# Side-chain swaps in a minibinder for TPD1 protein homolog 1-like

The target is TPD1 protein homolog 1-like, from land plants (Embryophyta).

Target sequence, possibly a single domain: MDGSHGIPQFVVQIVNTCLAGCAPSEIHLSCGLFASAPLVNPTLFRRIRYDDCLVNNGKPIRYGDIIRFQYANSFMYPLKLKSAKFC

Starting binder sequence: SYDEKLNNYIGVRVLERVFDKKKKRWYWKPSTRKPPKSLDEAVENIAKLLLKEKGVDYDKLSKKNKKKLLKLFKKAFKELGDEGIREILDN

The two are predicted to dock like this:
């Protein structure tokens, strides 16, 4: 019936909300020991070292654009902005 | 602080998929699940999930085999994350 029975599924949404029209790039999130049973598309999100996950392969996110992906794991990873390159 | 300025530019939201038995449909909501407390816990969990994909029930492995497997997976996980564990399993 559902493909997620016994394996929690999550959606992540990362949005550029910079009102000045900036397109931040080289965006890194604090992600702990992030892992997913189905591999997340590495151009969207990948762990490059402990507690450091790269968003959009370092490419800028335009104002109002959304990076969106799902992952599956028994744990929730609170993803927090760690660093980015501004305009 | 620097973190506060960064949060003004990038919104990050993480939601869990939950089934509503009354309405018979899925929806997304904030999760109460916690992150893993240790490398061991994190690696054992993802190893179990990936082994299940290969048709192996981790919980039925002997204690000795679990210990051997986790030692190998922890090394691979430190180097390449979950991708490192997948490479081991795909060999």
């Amino acid at each position: 019936m559902d493909g997620s029975h016994g394996i929690p599924q999550f959606v992540v949404q990362i949005v550029n909300t910079c009102l000045a029209g900036c397109a931040p790039s080289e965006i890194h999130l604090s992600c702990g020991l992030f892992a997913s049973a189905p591999l997340v598309n590495p151009t969207l999100f990948r762990r490059i070292r402990y507690d450091d996950c790269l968003v959009n392969n370092g490419k800028p996110i335009r104002y109002g654009d959304i990076i969106r992906f799902q992952y599956a794991n028994s744990f929730m990873y609170p993803l927090k902005l760690k660093s980015a390159k501004f305009c | 602080s620097y973190d506060e300025k960064l949060n003004n530019y990038i919104g990050v939201r993480v939601l869990e998929r939950v089934f509503d038995k009354k309405k018979k449909r899925w929806y997304w909501k904030p999760s109460t699940r916690k992150p893993p407390k240790s490398l061991d816990e994190a690696v054992e969990n993802i190893a179990k999930l990936l082994l299940k994909e290969k048709g192996v029930d981790y919980d039925k492995l002997s204690k000795k085999n679990k210990k051997k497997l986790l030692k190998l997976f922890k090394k691979a996980f430190k180097e390449l994350g979950d991708e490192g564990i997948r490479e081991i399993l795909d060999n």

All structures and binding outcomes described here are computed, not measured.

## The paired strands and their surroundings

The first mutant, Y9R + V14I, is predicted to improve binding over the starting design. In the binder's first strand, Val14 lies against target Phe10, Val12 and Leu79. Isoleucine, one carbon larger, keeps these partners and also reaches target Pro78, plausibly filling the hydrophobic patch more fully. In the first helix, Arg9 gives up the tyrosine's packing against target Cys18 and Phe86 but retains the backbone hydrogen bonds to Thr17. Either swap could be responsible. Both carry forward into the reference, the leading design against which each new mutant is compared.

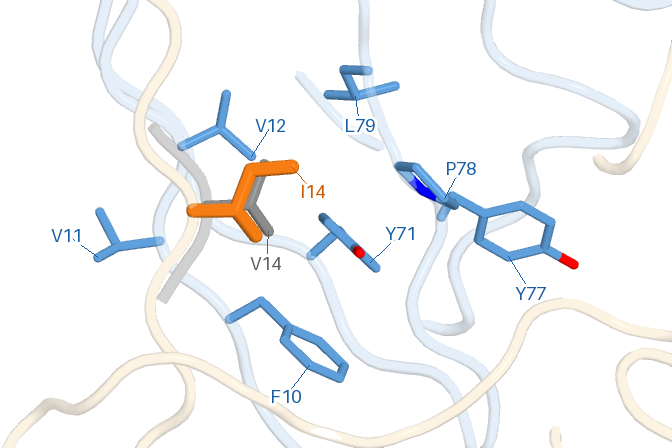
V14I, with the old side chain in gray, the new one in orange, and target residues including Phe10, Val12, Pro78 and Leu79 in blue. Only one of the repeated predictions is pictured each time, with dashes for its possible hydrogen bonds; the text follows the consensus of the predictions, so the two can differ.

With G11W + P35Y + G81Q, predicted affinity falls sharply. In the reference, binder Gly11 pairs its backbone with target Val15, while in the binder's loops Pro35 rests on target Pro78 and Gly81 grazes target Arg47. The mutant cannot be placed reliably on the target, so its contacts are unknown. Added bulk or altered backbone preferences could be the cause, since glycine and proline both shape how a chain bends.

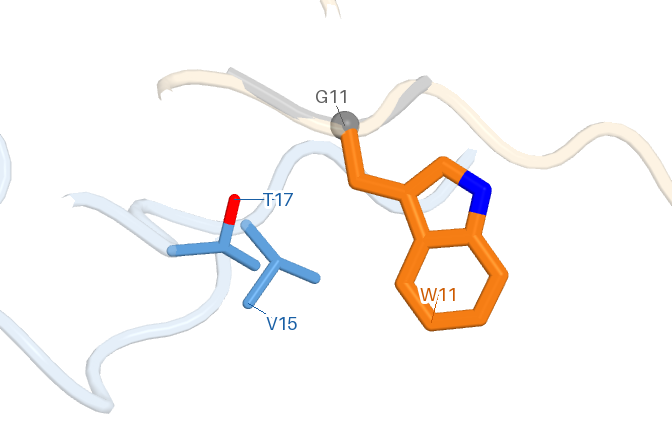
G11W beside target Val15 and Thr17.

E16Y + F77L is strongly disfavored by the calculation. On the binder strand, Tyr16 keeps the glutamate's contact with target Phe10 and adds Pro8. In the third helix, Leu77 preserves a backbone hydrogen bond to target Arg47 but loses the phenylalanine's packing against Leu33 and Ala35. The smaller side chain may leave that nonpolar patch poorly covered, although the tyrosine could share the blame.

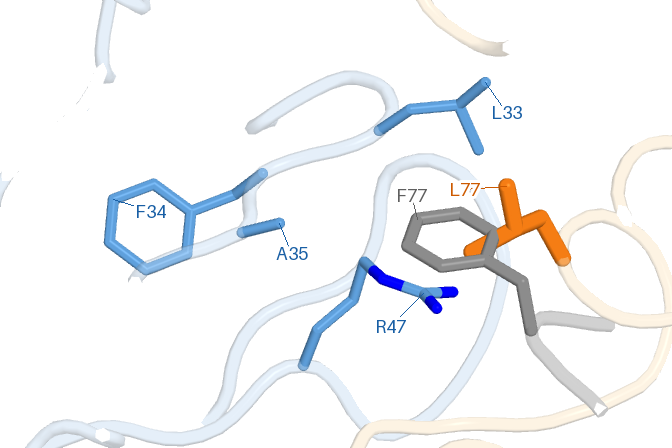
F77L near target Leu33, Phe34, Ala35 and Arg47.

R9L + R33V is far inferior by the score. Binder Leu9 keeps the backbone bonds to target Thr17 and adds packing against Cys18 and Phe86. In the loop after the binder's second strand, Arg33 contacts target Pro8, whereas Val33 also meets Phe10, Phe75 and Met76. Nearby, binder Pro35 loses target Pro78, so the loop may sit differently. Extra hydrophobic contacts do not guarantee a better prediction.

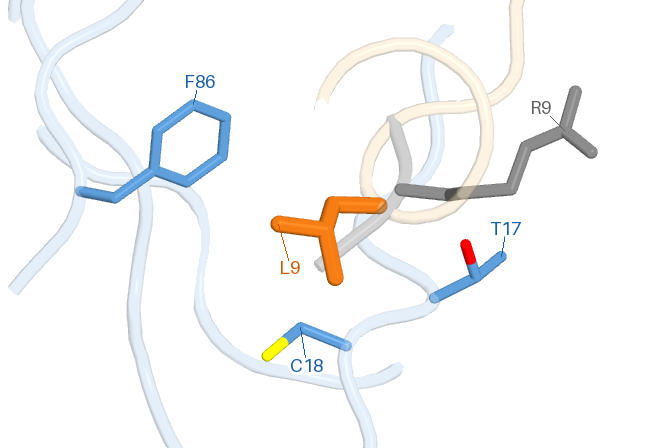
R9L alongside target Thr17, Cys18 and Phe86.

The calculation disfavors R17N + P35L. Binder Asn17 pairs with and lies against target Gln9 just as the arginine does, and binder Leu35 takes over the proline's contact with target Pro78. These contacts do not explain the decline. Losing proline's rigid ring could loosen the loop, but that is only an inference.

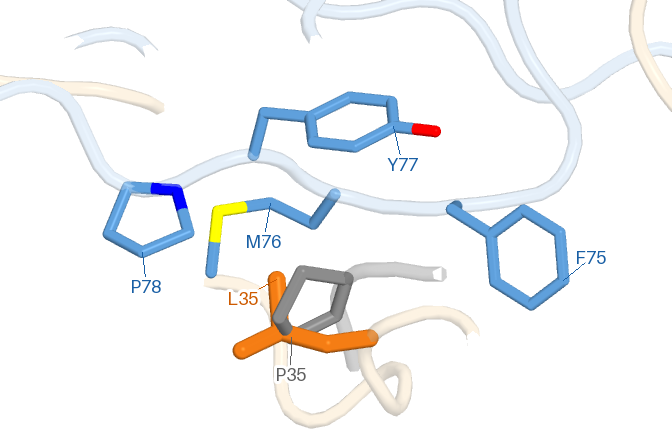
P35L next to the target segment from Phe75 to Pro78.

Predicted affinity is essentially unchanged by R9T + I10M, and the reference stays. Binder Thr9 extends the backbone pairing from target Thr17 to Cys18 and leans on Cys18 and Phe86. At the start of the binder strand, Met10 keeps the isoleucine's contacts with target Pro24 and Leu81 while exchanging Phe86 for Ile27. A flexible nonpolar chain seems acceptable here, at least alongside Thr9.

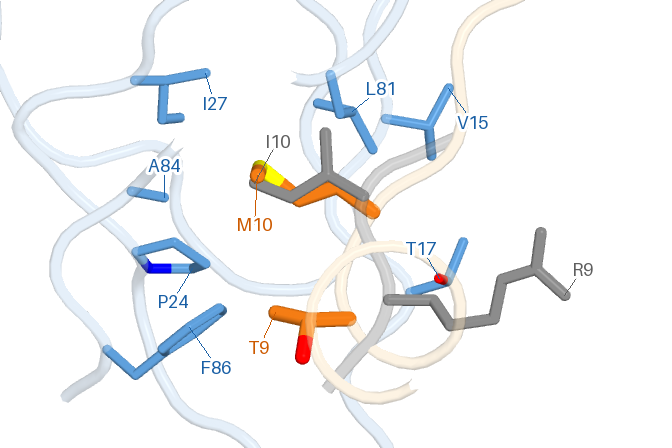
I10M and R9T among target residues including Thr17, Pro24, Ile27, Leu81 and Phe86.

## Helix contacts and the middle of the strand

E53I + F77Y is about level with the reference by the score and is not retained. In the binder's second helix, Glu53 only brushes target Ala37 and Pro38, and Ile53 brushes just Ala37. Binder Tyr77 loses target Leu33 but still covers Ala35 and keeps the backbone bond to Arg47. Set beside the leucine mutant, this suggests that an aromatic ring suits position 77.

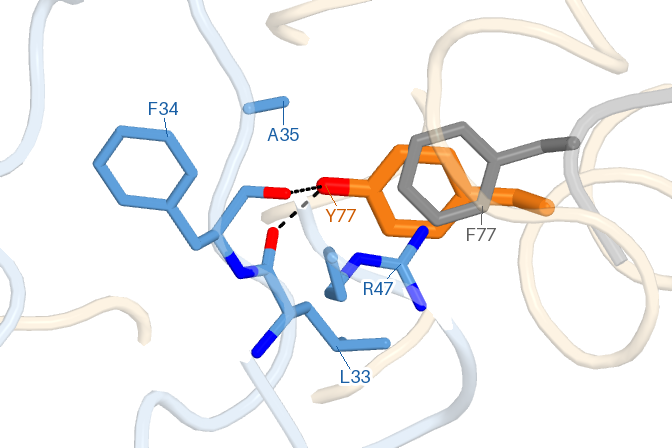
F77Y with target Leu33, Phe34, Ala35 and Arg47.

L15Y + G81D is predicted to impair binding. On the binder strand, Tyr15 reproduces the leucine's backbone pairing and side-chain contact with target Val11. Binder Asp81 gains packing against target Ile48, where glycine only skims Arg47. Elsewhere, binder Val12, Ile14 and Ser31 lose target Leu29, Pro78 and Met76, respectively. The strand may be seated less snugly, though some of the same losses occur in neutral mutants.

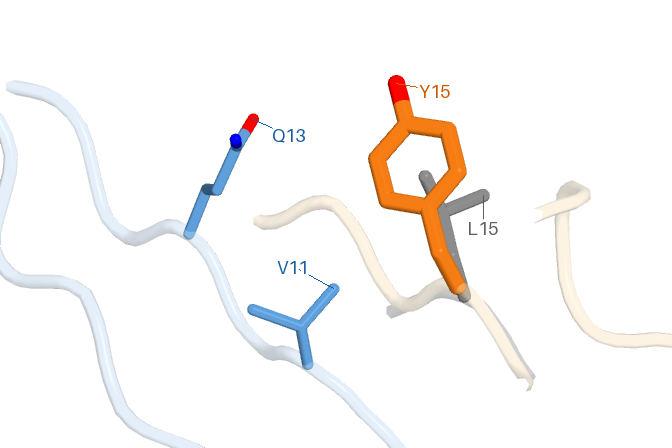
L15Y across from target Val11 and Gln13.

With E53R + L70F, predicted affinity rises. Binder Arg53 settles against target Ala37 and Pro38, which the glutamate hardly reaches. Arginine's long hydrocarbon stem can cover small nonpolar residues while its charged tip stays in water. Position 70, in the binder's third helix, makes no lasting target contact as either leucine or phenylalanine, so any effect there is probably through the binder's own fold. Their contributions cannot be separated, and both swaps enter the reference.

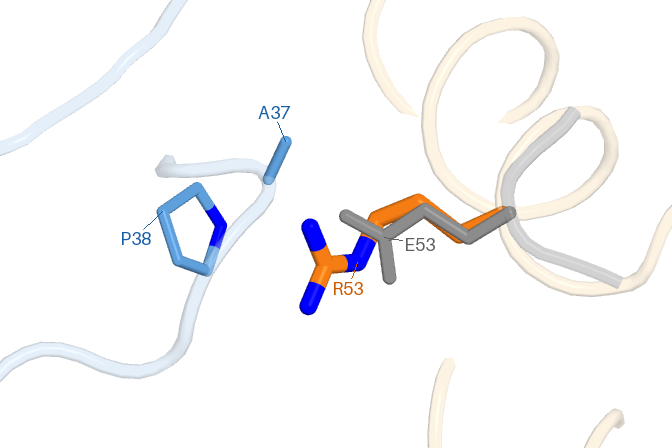
E53R beside target Ala37 and Pro38.

## The binder's central loop and the helices around it

R33V + N45K is predicted to impair binding severely. In the reference, binder Arg33 lies against target Pro8, and Asn45 of the second helix hydrogen-bonds to target Asn73 and Ser74 while touching Phe75. The mutant yields no trustworthy arrangement of the complex. Asparagine's amide both donates and accepts hydrogen bonds, which the longer, charged lysine cannot mimic. Val33 also appears in an earlier steep decline, however, so either swap may be at fault.

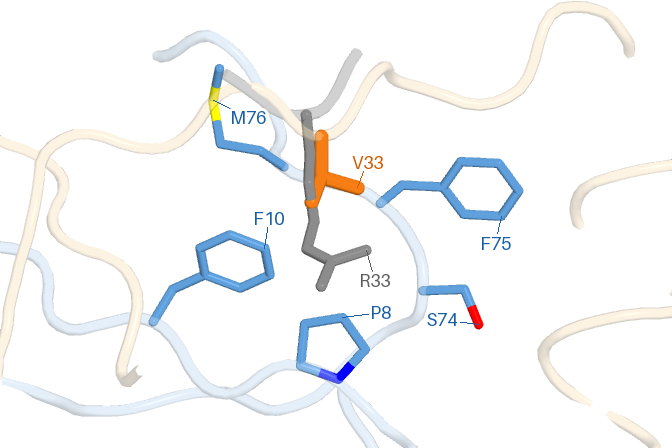
R33V near target Pro8, Phe10, Phe75 and Met76.

The calculation is roughly indifferent to N7K + R33K, leaving the reference as it is. In the binder's first helix, Asn7 makes only glancing contact with target Phe86, and Lys7 adds equally faint contacts with Cys18 and Ala20. Binder Lys33 meets target Pro8 as arginine does, consistent with one long, positive side chain standing in for another.

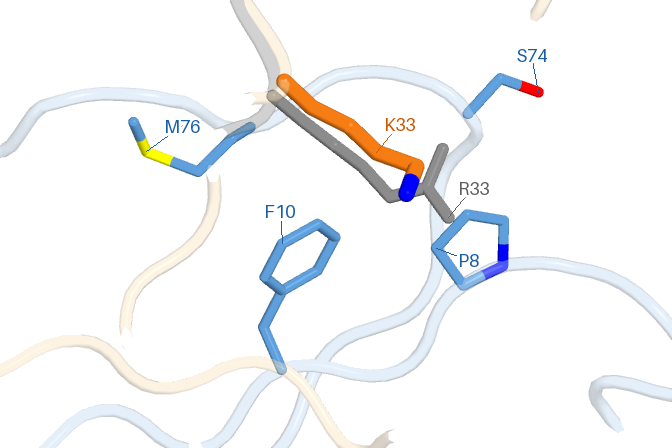
R33K with target Pro8, Phe10, Ser74 and Met76.

R9K + L39F leaves predicted affinity about the same and is not carried forward. Binder Arg9, in the current reference, pairs with and lies against target Thr17 and Cys18, while Lys9 keeps only the backbone bonds to Thr17. Those bonds survive every swap at this position, as main-chain interactions often do. In the second helix, Phe39 firms up the leucine's marginal contact with target Leu33, with no net benefit for the pair.

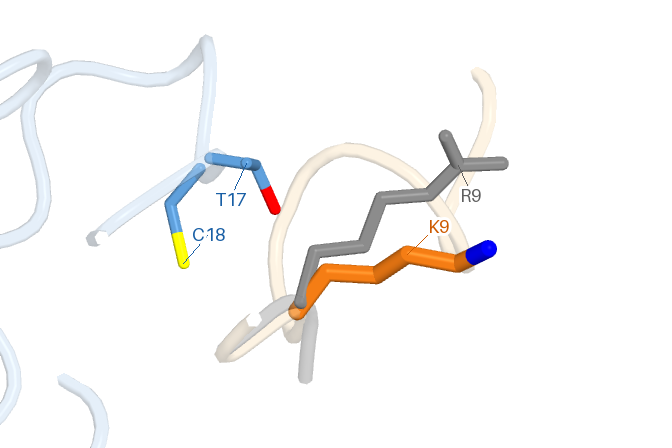
R9K next to target Thr17 and Cys18.

By the score, R33I + R86N is inferior. Binder Ile33, like valine, spreads from target Pro8 onto Phe10, Phe75 and Met76, while binder Ser31 loses its contact with that methionine. In the fourth helix, Arg86 hydrogen-bonds to the backbone of target Ser36 and Ala37 and rests on Leu39. Asn86 has no persistent target contact, probably because it is too short. Both swaps are plausible contributors.

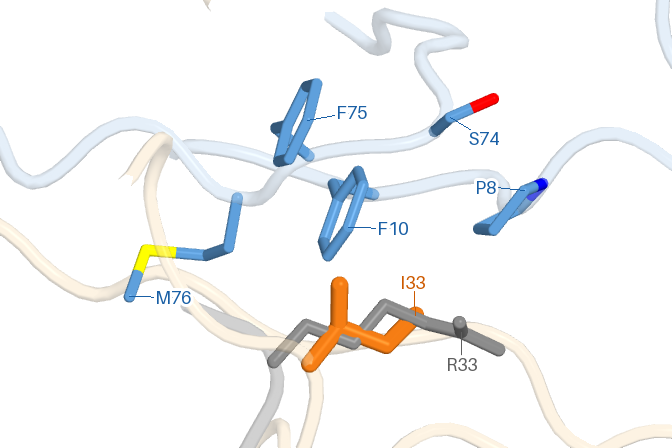
R33I among target Pro8, Phe10, Ser74, Phe75 and Met76.

Predicted affinity falls steeply for R17K + R33A + P36M. Binder Lys17 preserves the arginine's interactions with target Gln9, but the loop changes more. Binder Ala33 loses target Pro8 and only skims Met76. Binder Met36 contacts target Leu33 and Phe75, where proline sits against Phe75 and Tyr77, and binder Glu41 also parts from target Phe75. Proline stacks well on aromatic rings and stiffens loops, so its removal may compound the shortening at position 33.

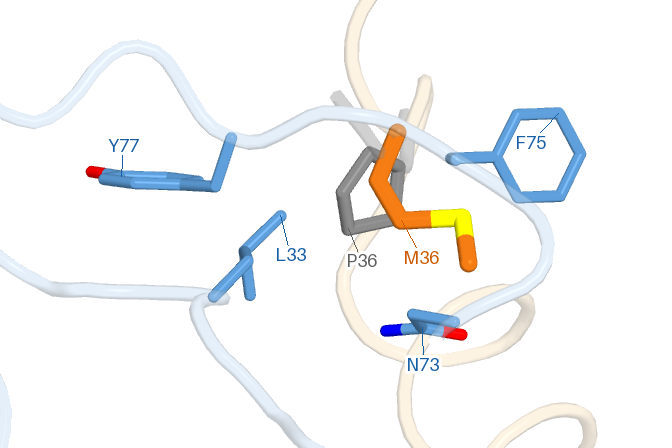
P36M near target Leu33, Asn73, Phe75 and Tyr77.

## The start of the strand and contacts with target loops

I10K + L15D + E16D is heavily disfavored by the calculation. Binder Ile10 nestles among target Pro24, Ile27, Leu81 and Phe86, whereas Lys10 scarcely reaches Cys18 and Phe86. The binder shifts, and its strand pairing slips by two residues: Asp15 pairs with target Gln13 where leucine pairs with Val11, and Gly11 with target Thr17 instead of Val15. Binder position 16 moves from target Phe10 to Met76. Replacing nonpolar anchors with charges probably removes what holds the strands in register.

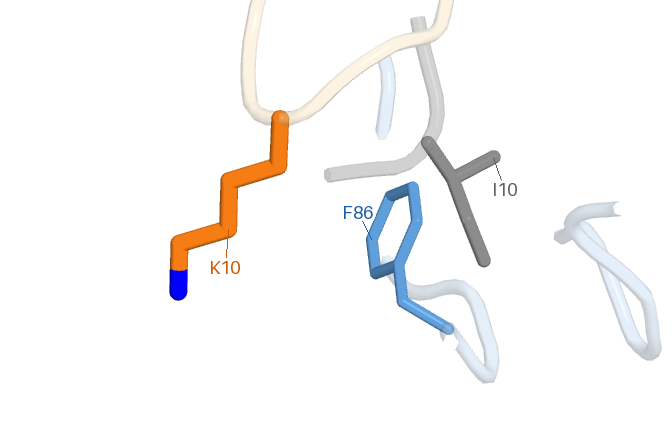
I10K near target Phe86, with the old binder overlaid on the new pose.

G11F + D82M proves far inferior by the score. Binder Phe11 keeps the glycine's backbone pairing with target Val15 and adds side-chain contact there, but neighboring binder Ile10 loses target Ile27. In the fourth helix, Met82 still touches target Ala35 but lacks the aspartate's hydrogen bond to the Ser36 backbone. Binder Arg86 loses its bond to that serine too. The new packing apparently fails to compensate, though the cost cannot be assigned to one swap.

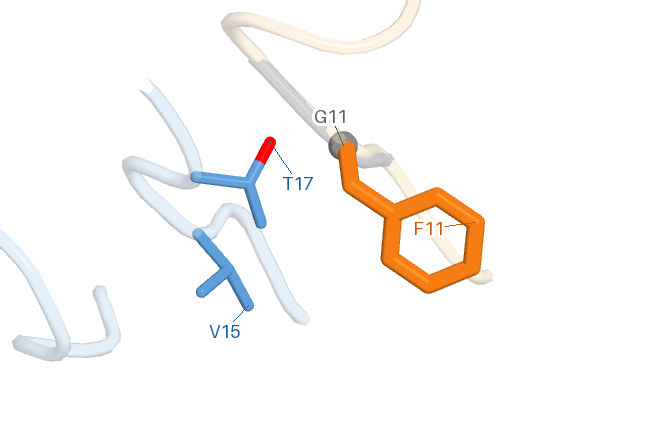
G11F opposite target Val15 and Thr17.

For I10L + R86F, predicted affinity falls. Binder Leu10 keeps target Ile27 and Leu81 and gains Ile14, but releases Pro24 and Phe86, so even an isomer sits differently in this pocket. The binder's new Phe86 still rests on target Leu39 but cannot donate hydrogen bonds to the Ser36 and Ala37 backbone. The asparagine mutant loses the same bonds, which supports a role for them.

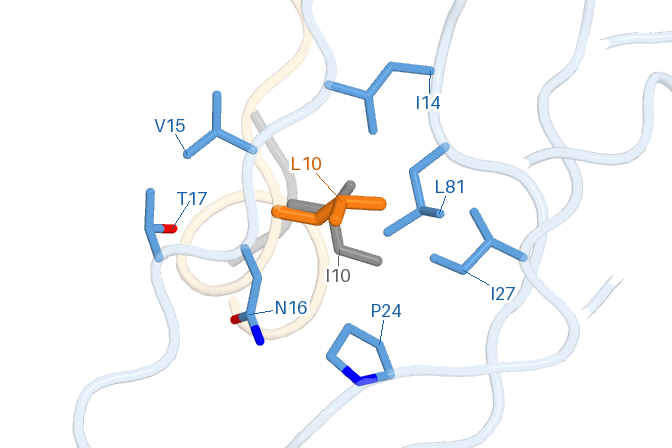
I10L surrounded by target residues including Ile14, Pro24, Ile27 and Leu81.

I10Y + F77I is predicted to impair binding greatly. Binder Tyr10 retains target Pro24 and Ile27 and adds Asn16, but loses Leu81 and Phe86, perhaps because its rigid ring fits poorly. Binder Ile77 keeps target Leu33 and gains a backbone bond to Arg47, yet leaves Ala35. Leucine at this position also loses that alanine, whereas both aromatic residues reach it.

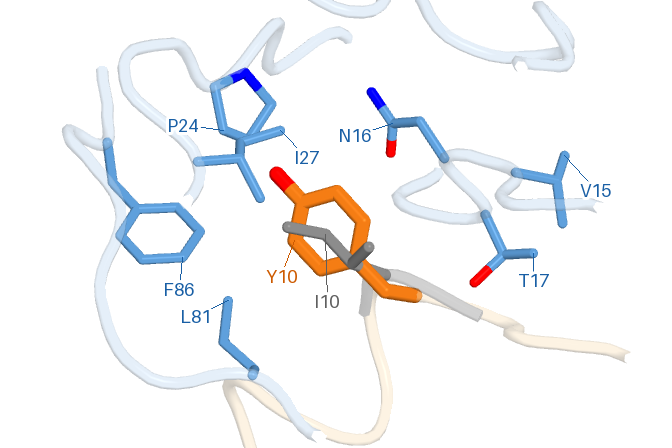
I10Y amid target residues including Asn16, Pro24, Ile27, Leu81 and Phe86.

K23R + R33K + L80Q is favored by the calculation. Binder loop position 23 has no stable target contact before or after, and Lys33 keeps the arginine's contact with target Pro8. In the third helix, Gln80 only grazes target Arg47, as leucine does. The contacts do not explain the gain, and R33K also appears in a neutral mutant. All three swaps join the reference.

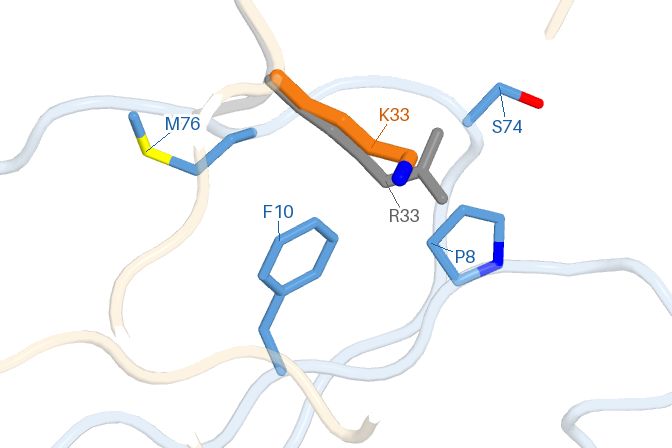
R33K beside target Pro8, Phe10, Ser74 and Met76.

## The whole interface

The best design overall carries Y9R + V14I + K23R + R33K + E53R + L70F + L80Q. It is far superior to the starting design by the score, and its interface is predicted with confidence.

Final binder sequence: SYDEKLNNRIGVRILERVFDKKRKRWYWKPSTKKPPKSLDEAVENIAKLLLKRKGVDYDKLSKKNKKKLFKLFKKAFKEQGDEGIREILDN

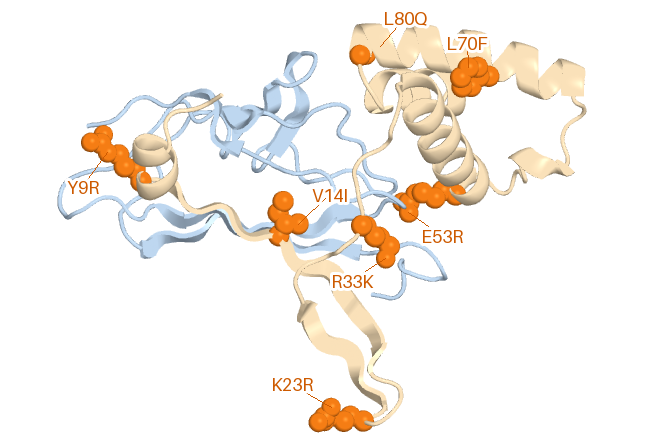
The final complex, with the target in pale blue, the binder in pale orange and side chains that differ from the start as orange spheres.

Because every mutant combines swaps, preferences at single positions are inferences. The predictions favor a binder strand, running through position 17, whose backbone pairs with the target from Gln9 to Thr17. Nonpolar side chains appear to anchor it: isoleucine (or perhaps methionine) at 10 against target Pro24, Ile27 and Leu81, isoleucine at 14 against target Phe10, Pro78 and Leu79, and leucine at 15 against target Val11. Binder position 11 is best left as glycine, while 9 accepts arginine, lysine or threonine.

In the binder's central loop, the predictions favor arginine or lysine at 33 and prolines at 35 and 36, followed in the helix by Asn45 bonding to target Asn73 and Ser74. The target loop from Leu33 to Leu39 is best met by an aromatic ring at binder position 77, a long side chain such as arginine at 53, and hydrogen bonds to its backbone from binder Asp82 and Arg86.

The predictions argue against charges at the nonpolar strand anchors, large rings at binder positions 10, 11, 15 and 16, nonpolar residues at 33, and replacing the loop prolines. They also disfavor giving up a hydrogen bond to the target's backbone in exchange for more hydrophobic contact.